Our target is an antibiotic biosynthesis monooxygenase from unclassified Gammaproteobacteria, possibly one domain of it, and the binder is a nanobody, with residues numbered sequentially along each chain.

Target sequence: MTVVLEGYIRVPPNEIKTLRYKLQAHIEQTLDEESCLAFEVTQDDHDPGVFHVFEKFVDEEAFNAHQARIKVSEWGAVSKNVIRFYCKRREA

Starting nanobody, our first parent: QVQLQESGGGLVQPGGSLRLSCAASGRIFSTYLPSWFRQAPGKEREFVAVADSVNGFTFYADSVQGRFTVSRDDAKNTVYLQMNSLKPEDTAVYYCAIGVIRDREYKPLYWGQGTQVTVSA

Predicted complex (target, then binder):
């Protein structure tokens, strides 16, 4: 069962510039993971503090491992104050 | 206790439209964030839309973006889902949910009983 996460994050206004600067490297590093099937993070067209998120991993173990790596990464540090509005589901 | 009641489901042809309503008991939308989910046969429940309270922001799953519109009426404790250009793959039980931000993450807490939407020729 693949794991899909879909939603958005809300970034504090004073942290948007720093997060955007680090975002591309985070996307590239995540897409380099063999277990990552899709990883998209794009800024909302109207609200600069909102980023749309879509993630897909081969299974739940891969998703959980990714989450654990993020917590101790540079991306984890720069994104520590975001609010997450997203849901996880499994797909065949 | 919190109760959510969906209505407006039914049978519709492809390309048609439906409007779902979700009425909540009490004045809870000032505290909780309302959202819509759906579950097709043999699949897990999936996110559809949320009506965020910040700046009137709304967000949609990619599969429904541009076709569905979520709105809320906090005075009536009601959230709506306008579904246009319906496709057979939109066939599902649609659930209203409300949740909170906990540990910097949105958590759905209460669910309605669901309303069936069927899209078939």
């Amino acid at each position: 069962m693949t794991v899909v996460l879909e939603g958005y994050i809300r970034v504090p206004p004073n942290e948007i510039k720093t997060l955007r600067y680090k975002l591309q490297a985070h996307i590239e590093q995540t897409l380099d993971e063999e277990s990552c099937l899709a990883f998209e993070v794009t800024q909302d067209d109207h609200d600069p503090g909102v980023f749309h998120v879509f993630e897909k991993f081969v299974d739940e173990e891969a998703f959980n491992a990714h989450q654990a790596r993020i917590k101790v990464s540079e991306w984890g540090a720069v994104s520590k104050n975001v609010i997450r509005f997203y849901c996880k589901r499994r797909e065949a | 206790q919190v109760q959510l009641q969906e209505s407006g489901g039914g049978l519709v042809q492809p390309g048609g439209s439906l409007r779902l309503s979700c009425a909540a008991s009490g004045r809870i939308f000032s505290t909780y964030l309302p959202s819509w989910f759906r579950q097709a046969p043999g699949k897990e429940r999936e996110f559809v839309a949320v009506a965020d309270s910040v700046n009137g922001f709304t967000f949609y799953a990619d599969s429904v973006q541009g076709r569905f519109t979520v709105s809320r009426d906090d005075a009536k404790n009601t959230v709506y889902l306008q579904m246009n250009s319906l496709k057979p793959e939109d066939t599902a039980v649609y659930y209203c949910a409300i949740g909170v931000i906990r540990d910097r993450e949105y958590k759905p807490l209460y669910w309605g009983q669901g309303t069936q939407v069927t899209v078939s020729a």

Everything you will hear about structure and binding is computed; nobody has measured any of it.

The first round makes one substitution, F59S, in the binder's CDR2. By the model, it is far less likely to bind than the parent. In the parent, F59 lies against the target's G7, Y8 and H52, all on strands. With serine there, the model no longer settles on a placement it trusts, so we cannot read new contacts. The likely reason is size and polarity: serine is small and polar, and gives up most of the phenylalanine's greasy, aromatic surface. The parent stays.

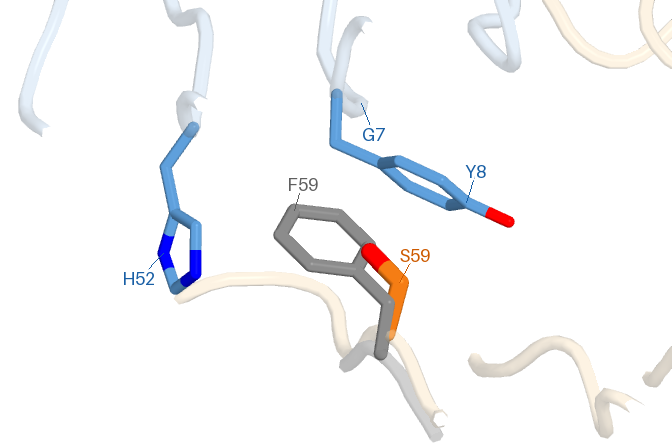
F59S, with the old side chain in gray, the new one in orange and the target's G7, Y8 and H52 in blue, laid onto the parent's pose. Only one of the repeated predictions is pictured each time, with dashes for its possible hydrogen bonds; only those that persist from model to model count as bonds in the text.

Next come three substitutions together, D52F/F59V/R104D. The combination is predicted to be strongly deleterious. In the parent, the binder's D52, in CDR2, hydrogen-bonds to the target's Y8 and forms a salt bridge with R10. F59 covers G7, Y8 and H52. R104, in CDR3, rests on N81 and pairs backbone to backbone with R84. The variant has no reliable pose. Phenylalanine cannot keep D52's charge pairing with R10, which probably hurts, but the round cannot divide the blame among the three. The parent is unchanged.

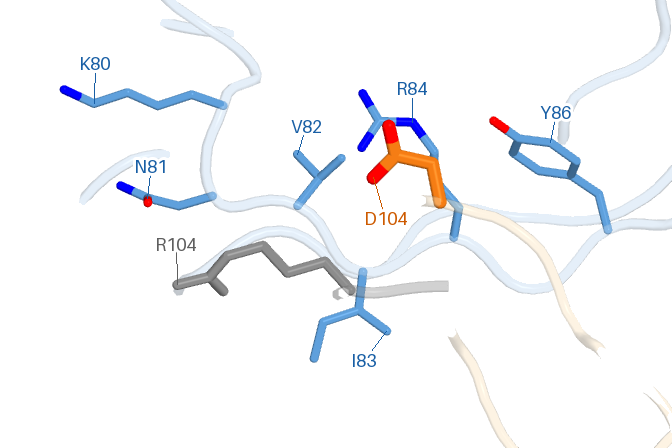
R104D, laid onto the parent's pose, with the target's K80, N81, V82, I83, R84 and Y86.

Now V54I, a single CDR2 substitution. It is predicted to boost binding by a large margin. Valine 54 sits against the target's R10, and isoleucine does the same. Nearby, the binder's N55 picks up a hydrogen bond to the target's D47. Isoleucine is slightly larger, so it may cover more of the arginine's nonpolar stem. V54I is carried forward, and the new parent has I54.

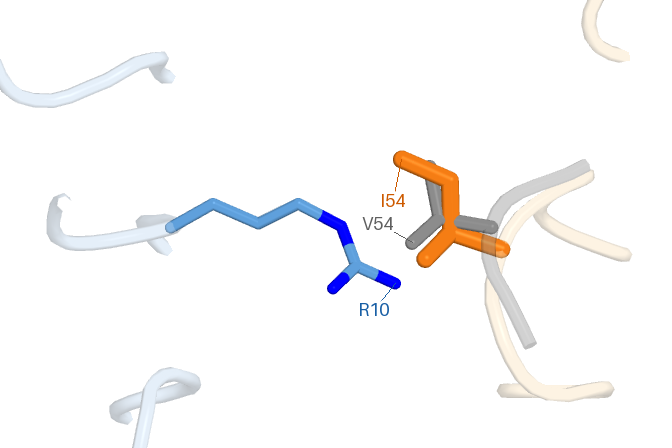
V54I beside the target's R10.

From that parent we try R104F in CDR3. It is expected to hurt binding badly. In the parent, R104 touches N81 and I83 on the target, and its backbone pairs with R84's. With phenylalanine, the model offers no dependable placement. Phenylalanine has bulk but no charge, so it probably cannot stand in for a long, flexible arginine with a polar end. I54 and R104 both stay.

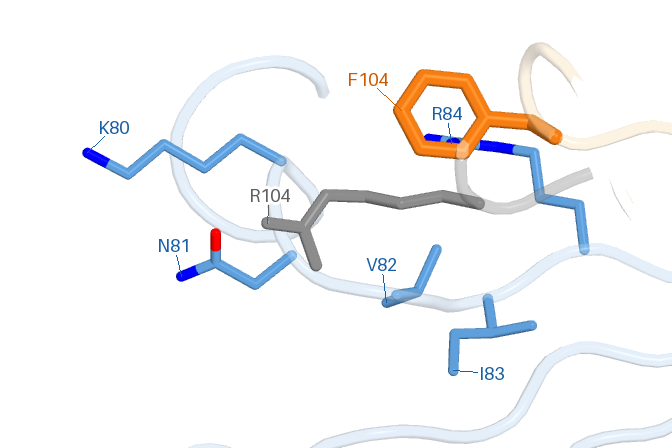
R104F, laid onto the parent's pose, with the target's K80, N81, V82, I83 and R84.

The next round is I28L/I54V/P108V, which returns position 54 to valine and changes one residue each in CDR1 and CDR3. The trio is less likely to bind than the parent, by the model. Neither position 28 nor position 108 has a lasting contact with the target, before or after. Valine 54 still lies on R10, but the hydrogen bond from the binder's N55 to D47 is gone. That loss may contribute, though three changes at once leave the cause open. The parent keeps I54.

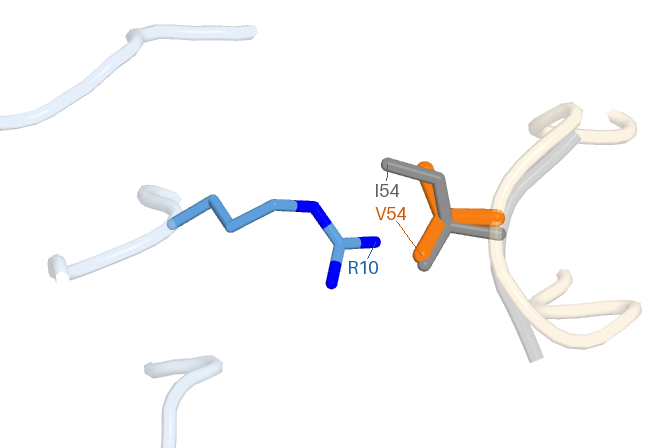
I54V beside the target's R10.

Then F59Y/R104Y/Y106M, one substitution in CDR2 and two in CDR3. This set is predicted to diminish binding severely. The parent's F59 covers G7, Y8 and H52, R104 touches N81 and I83, and Y106 lies against F85. Both CDR3 residues also pair backbone to backbone with the target's R84. The variant's pose is too uncertain to show what replaces any of this. Methionine lacks the aromatic ring that Y106 sets against F85, a plausible part of the loss, but no single change can be blamed. The parent holds.

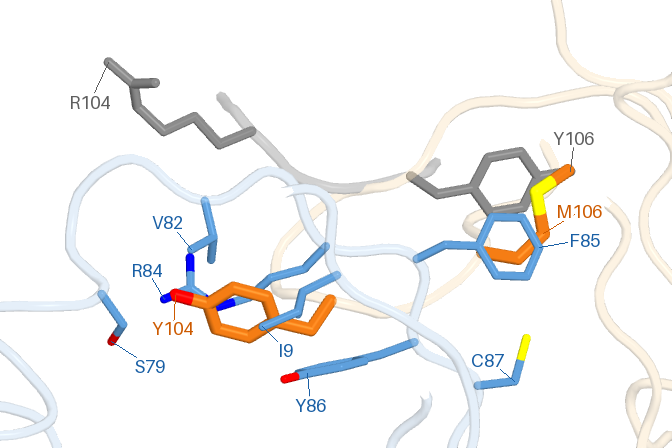
R104Y and Y106M, laid onto the parent's pose, with the target's I9, S79, V82, R84, F85, Y86 and C87.

R104G comes alone. It is much less likely to bind, by the model. Glycine has no side chain, so nothing is left to reach the target's N81 and I83, and the model cannot place the complex with confidence. Losing that whole side chain is the simplest explanation. R104 remains in the parent.

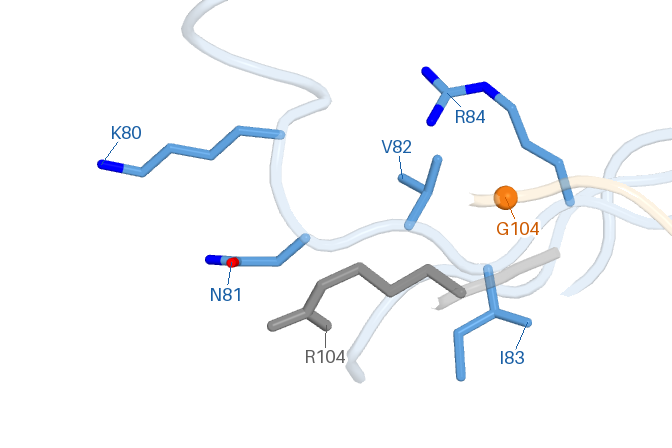
R104G, with the target's K80, N81, V82, I83 and R84.

Next, N55D/F57L/E105D, two substitutions in CDR2 and one in CDR3. Together they are predicted to be highly deleterious. N55 holds its hydrogen bond to D47, F57 covers the target's Y8 and V50, and E105 makes only slight contact with R84. No trustworthy pose emerges for the variant. Leucine is greasy but not aromatic, so it may be a poor partner for Y8, yet the three effects are tangled. We keep the parent.

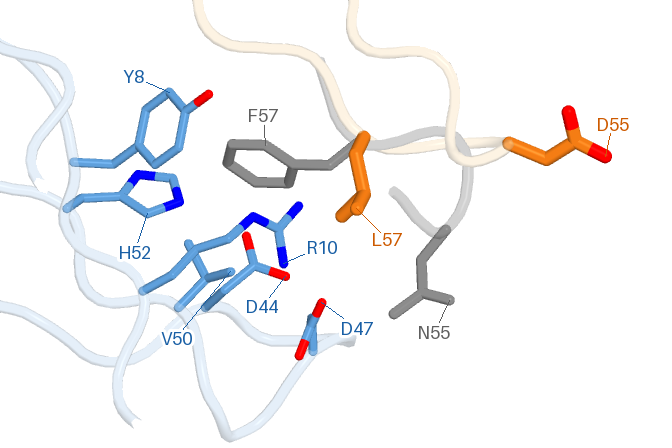
N55D and F57L, laid onto the parent's pose, with the target's Y8, R10, D44, D47, V50 and H52.

One of those now stands by itself: N55D. It is predicted to be neutral, about level with the parent. The hydrogen bond to D47 is replaced by two negative charges close together, which should be unfavorable. Meanwhile the binder's R104 gains a hydrogen bond to the backbone of the target's K80, and this may offset the cost. It also suggests N55D was not the main problem in the previous set. With no clear gain, the parent keeps N55.

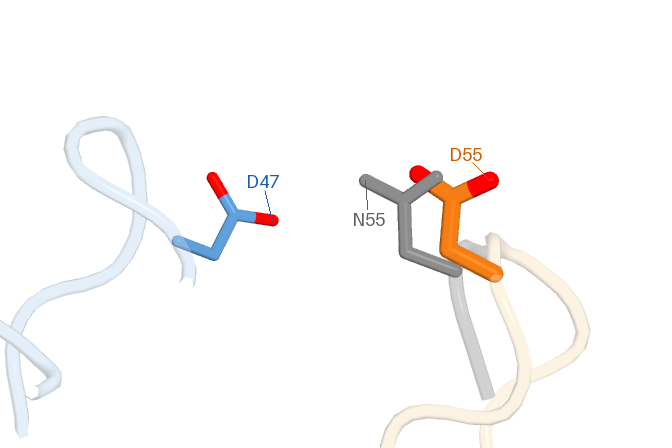
N55D beside the target's D47.

Back to CDR3 for R104L. This one is expected to hurt binding a great deal. Yet leucine still touches N81 and I83, and the backbone pairing with R84 survives. The hydrogen bond between the binder's N55 and D47 disappears, but N55D also gave that up without a penalty. So the contacts do not explain the size of the drop. What leucine does lack is arginine's charge and length. The parent keeps R104.

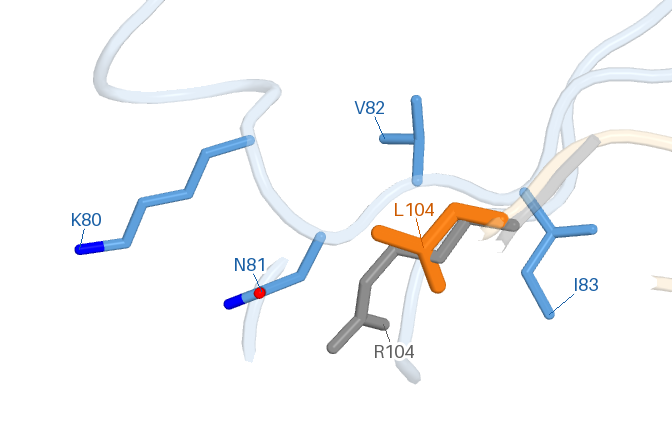
R104L, with the target's K80, N81, V82 and I83.

Now a combination, I54V/N55D/Y106F. It is predicted to be beneficial, a plain improvement. Valine 54 still rests on R10. Aspartate 55 has no lasting contact here, so the earlier clash with D47 is absent. Phenylalanine 106 keeps both the backbone pairing with R84 and the contact with F85. Losing tyrosine's hydroxyl may suit that greasy neighbor, but Y106F was never tried alone, so it cannot claim the gain. All three are carried forward: the parent now has V54, D55 and F106.

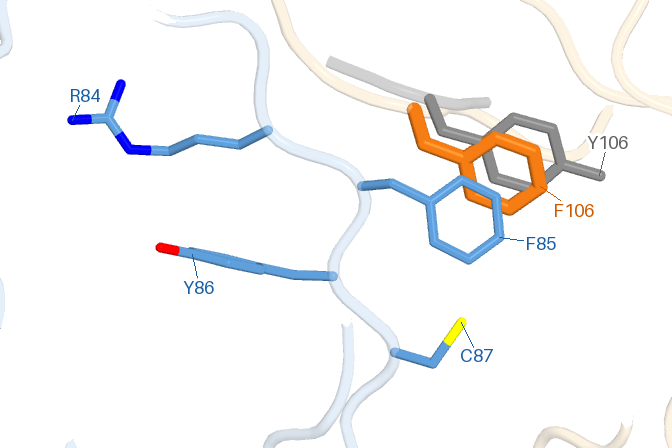
Y106F, with the target's R84, F85, Y86 and C87.

From this parent, F57W/F59H/F106Y. The model makes it far less likely to bind. F57 covers Y8 and V50, F59 covers G7, Y8 and H52, and F106 lies on F85; none of these can be traced in the variant, whose pose is unreliable. Histidine is smaller and more polar than phenylalanine, which may weaken the greasy contact at 59. Tyrosine 106 served in earlier parents, so it is a less likely culprit, though the round does not prove that. The parent stands.

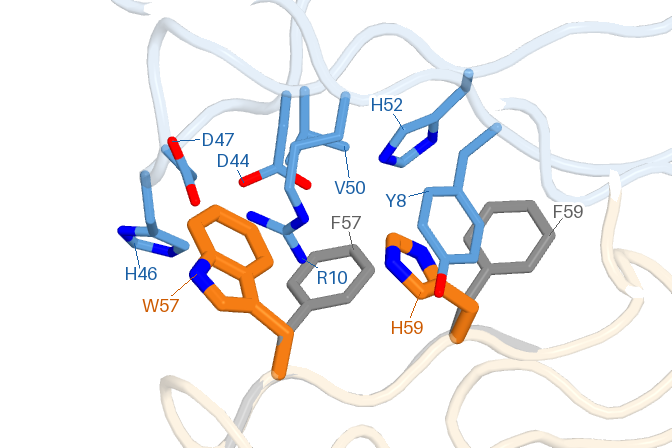
F57W and F59H, laid onto the parent's pose, with the target's Y8, R10, D44, H46, D47, V50 and H52.

Next is V54I/R104D/K107R. Binding is predicted to fall sharply. In this parent, R104 touches N81, V82 and I83 and pairs its backbone with R84's, while K107 has no lasting contact. The variant cannot be placed confidently. Isoleucine 54 has already worked in a parent, so suspicion falls on R104D, which swaps a long positive side chain for a short negative one. That remains an inference. Nothing is carried forward.

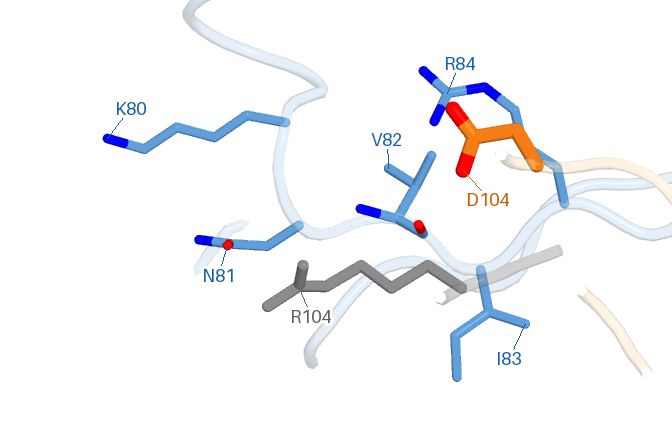
R104D, laid onto the parent's pose, with the target's K80, N81, V82, I83 and R84.

F59D returns to CDR2 with a single change. It is predicted to be strongly deleterious. Phenylalanine's contacts with G7, Y8 and H52 give way to an uncertain pose. A small, charged side chain is probably a poor replacement for a large aromatic one on this surface. F59 stays.

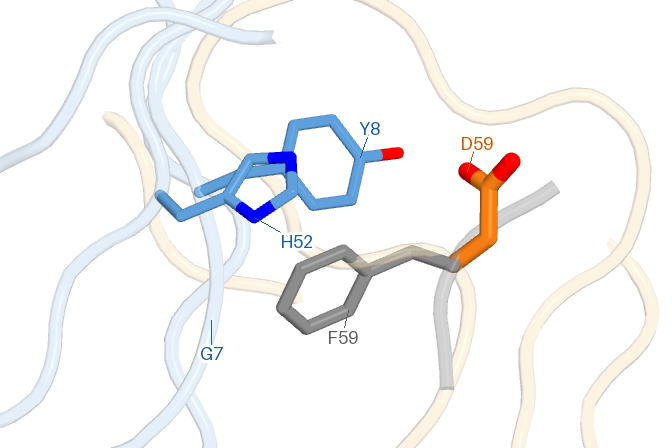
F59D, laid onto the parent's pose, with the target's G7, Y8 and H52.

Its neighbor gets a similar test, F57S. Again binding is expected to suffer heavily. F57 lies over the target's Y8 and V50, and serine is probably too small and polar to cover them. The model finds no firm pose, and the parent keeps F57.

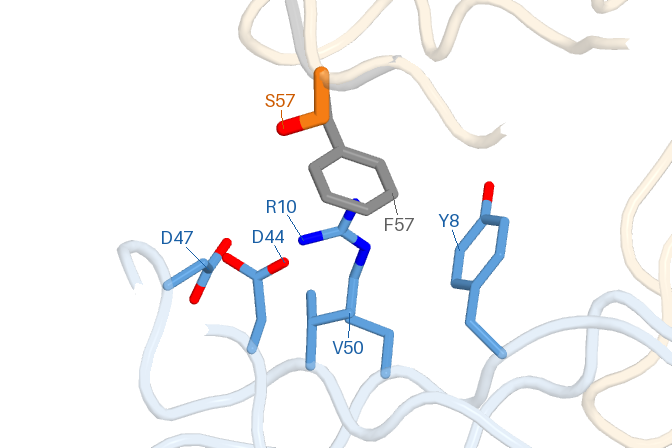
F57S, laid onto the parent's pose, with the target's Y8, R10, D44, D47 and V50.

And then F57I/R104N/F106Y. The set is much less likely to bind than the parent, by the model. F57's contacts with Y8 and V50, R104's with N81, V82 and I83, and F106's with F85 all become unreadable. Isoleucine is greasy but has no ring, and asparagine is shorter than arginine and uncharged; either could matter, and the round cannot say which. The parent is unchanged.

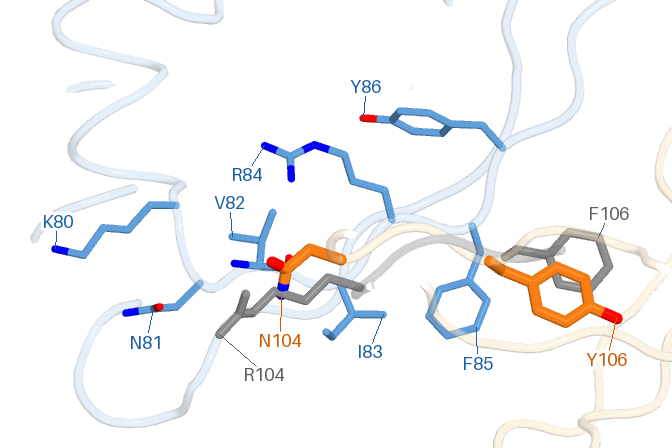
R104N and F106Y, with the target's K80, N81, V82, I83, R84, F85 and Y86.

That leaves the parent from I54V/N55D/Y106F as the best design overall. It differs from the starting nanobody only by N55D and Y106F, and is predicted to be far more likely to bind.

Best design: QVQLQESGGGLVQPGGSLRLSCAASGRIFSTYLPSWFRQAPGKEREFVAVADSVDGFTFYADSVQGRFTVSRDDAKNTVYLQMNSLKPEDTAVYYCAIGVIRDREFKPLYWGQGTQVTVSA

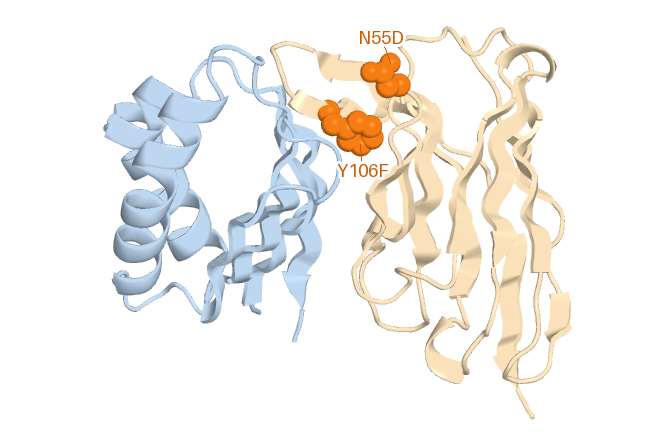
The whole complex, with the target in pale blue, the binder in pale orange, and the side chains that differ from the start as orange spheres.

So what does this target want? The predictions favor large aromatics at 57 and 59, over the strand residues G7, Y8, V50 and H52. Serine alone fails at both positions, as does aspartate at 59; the other replacements failed only in company. They also favor arginine at 104. Phenylalanine, glycine and leucine each fail there alone, so neither bulk nor grease seems enough.

At 106, an aromatic facing F85 looks right. Phenylalanine sits in the best design, but its advantage over tyrosine was never isolated. At 54, valine or isoleucine can rest on R10, and the preference seems to depend on the surroundings. Position 55 tolerates asparagine or aspartate, despite D47 nearby.

The target's arginines call for acids: in the model, the binder's D52 pairs with R10, E46 with R89 and E44 with R90. Only D52 was ever changed, and only alongside others, so keeping these acids is sensible but not proven. Above all, the predictions advise against small or polar side chains at 57 and 59, and against trading away R104.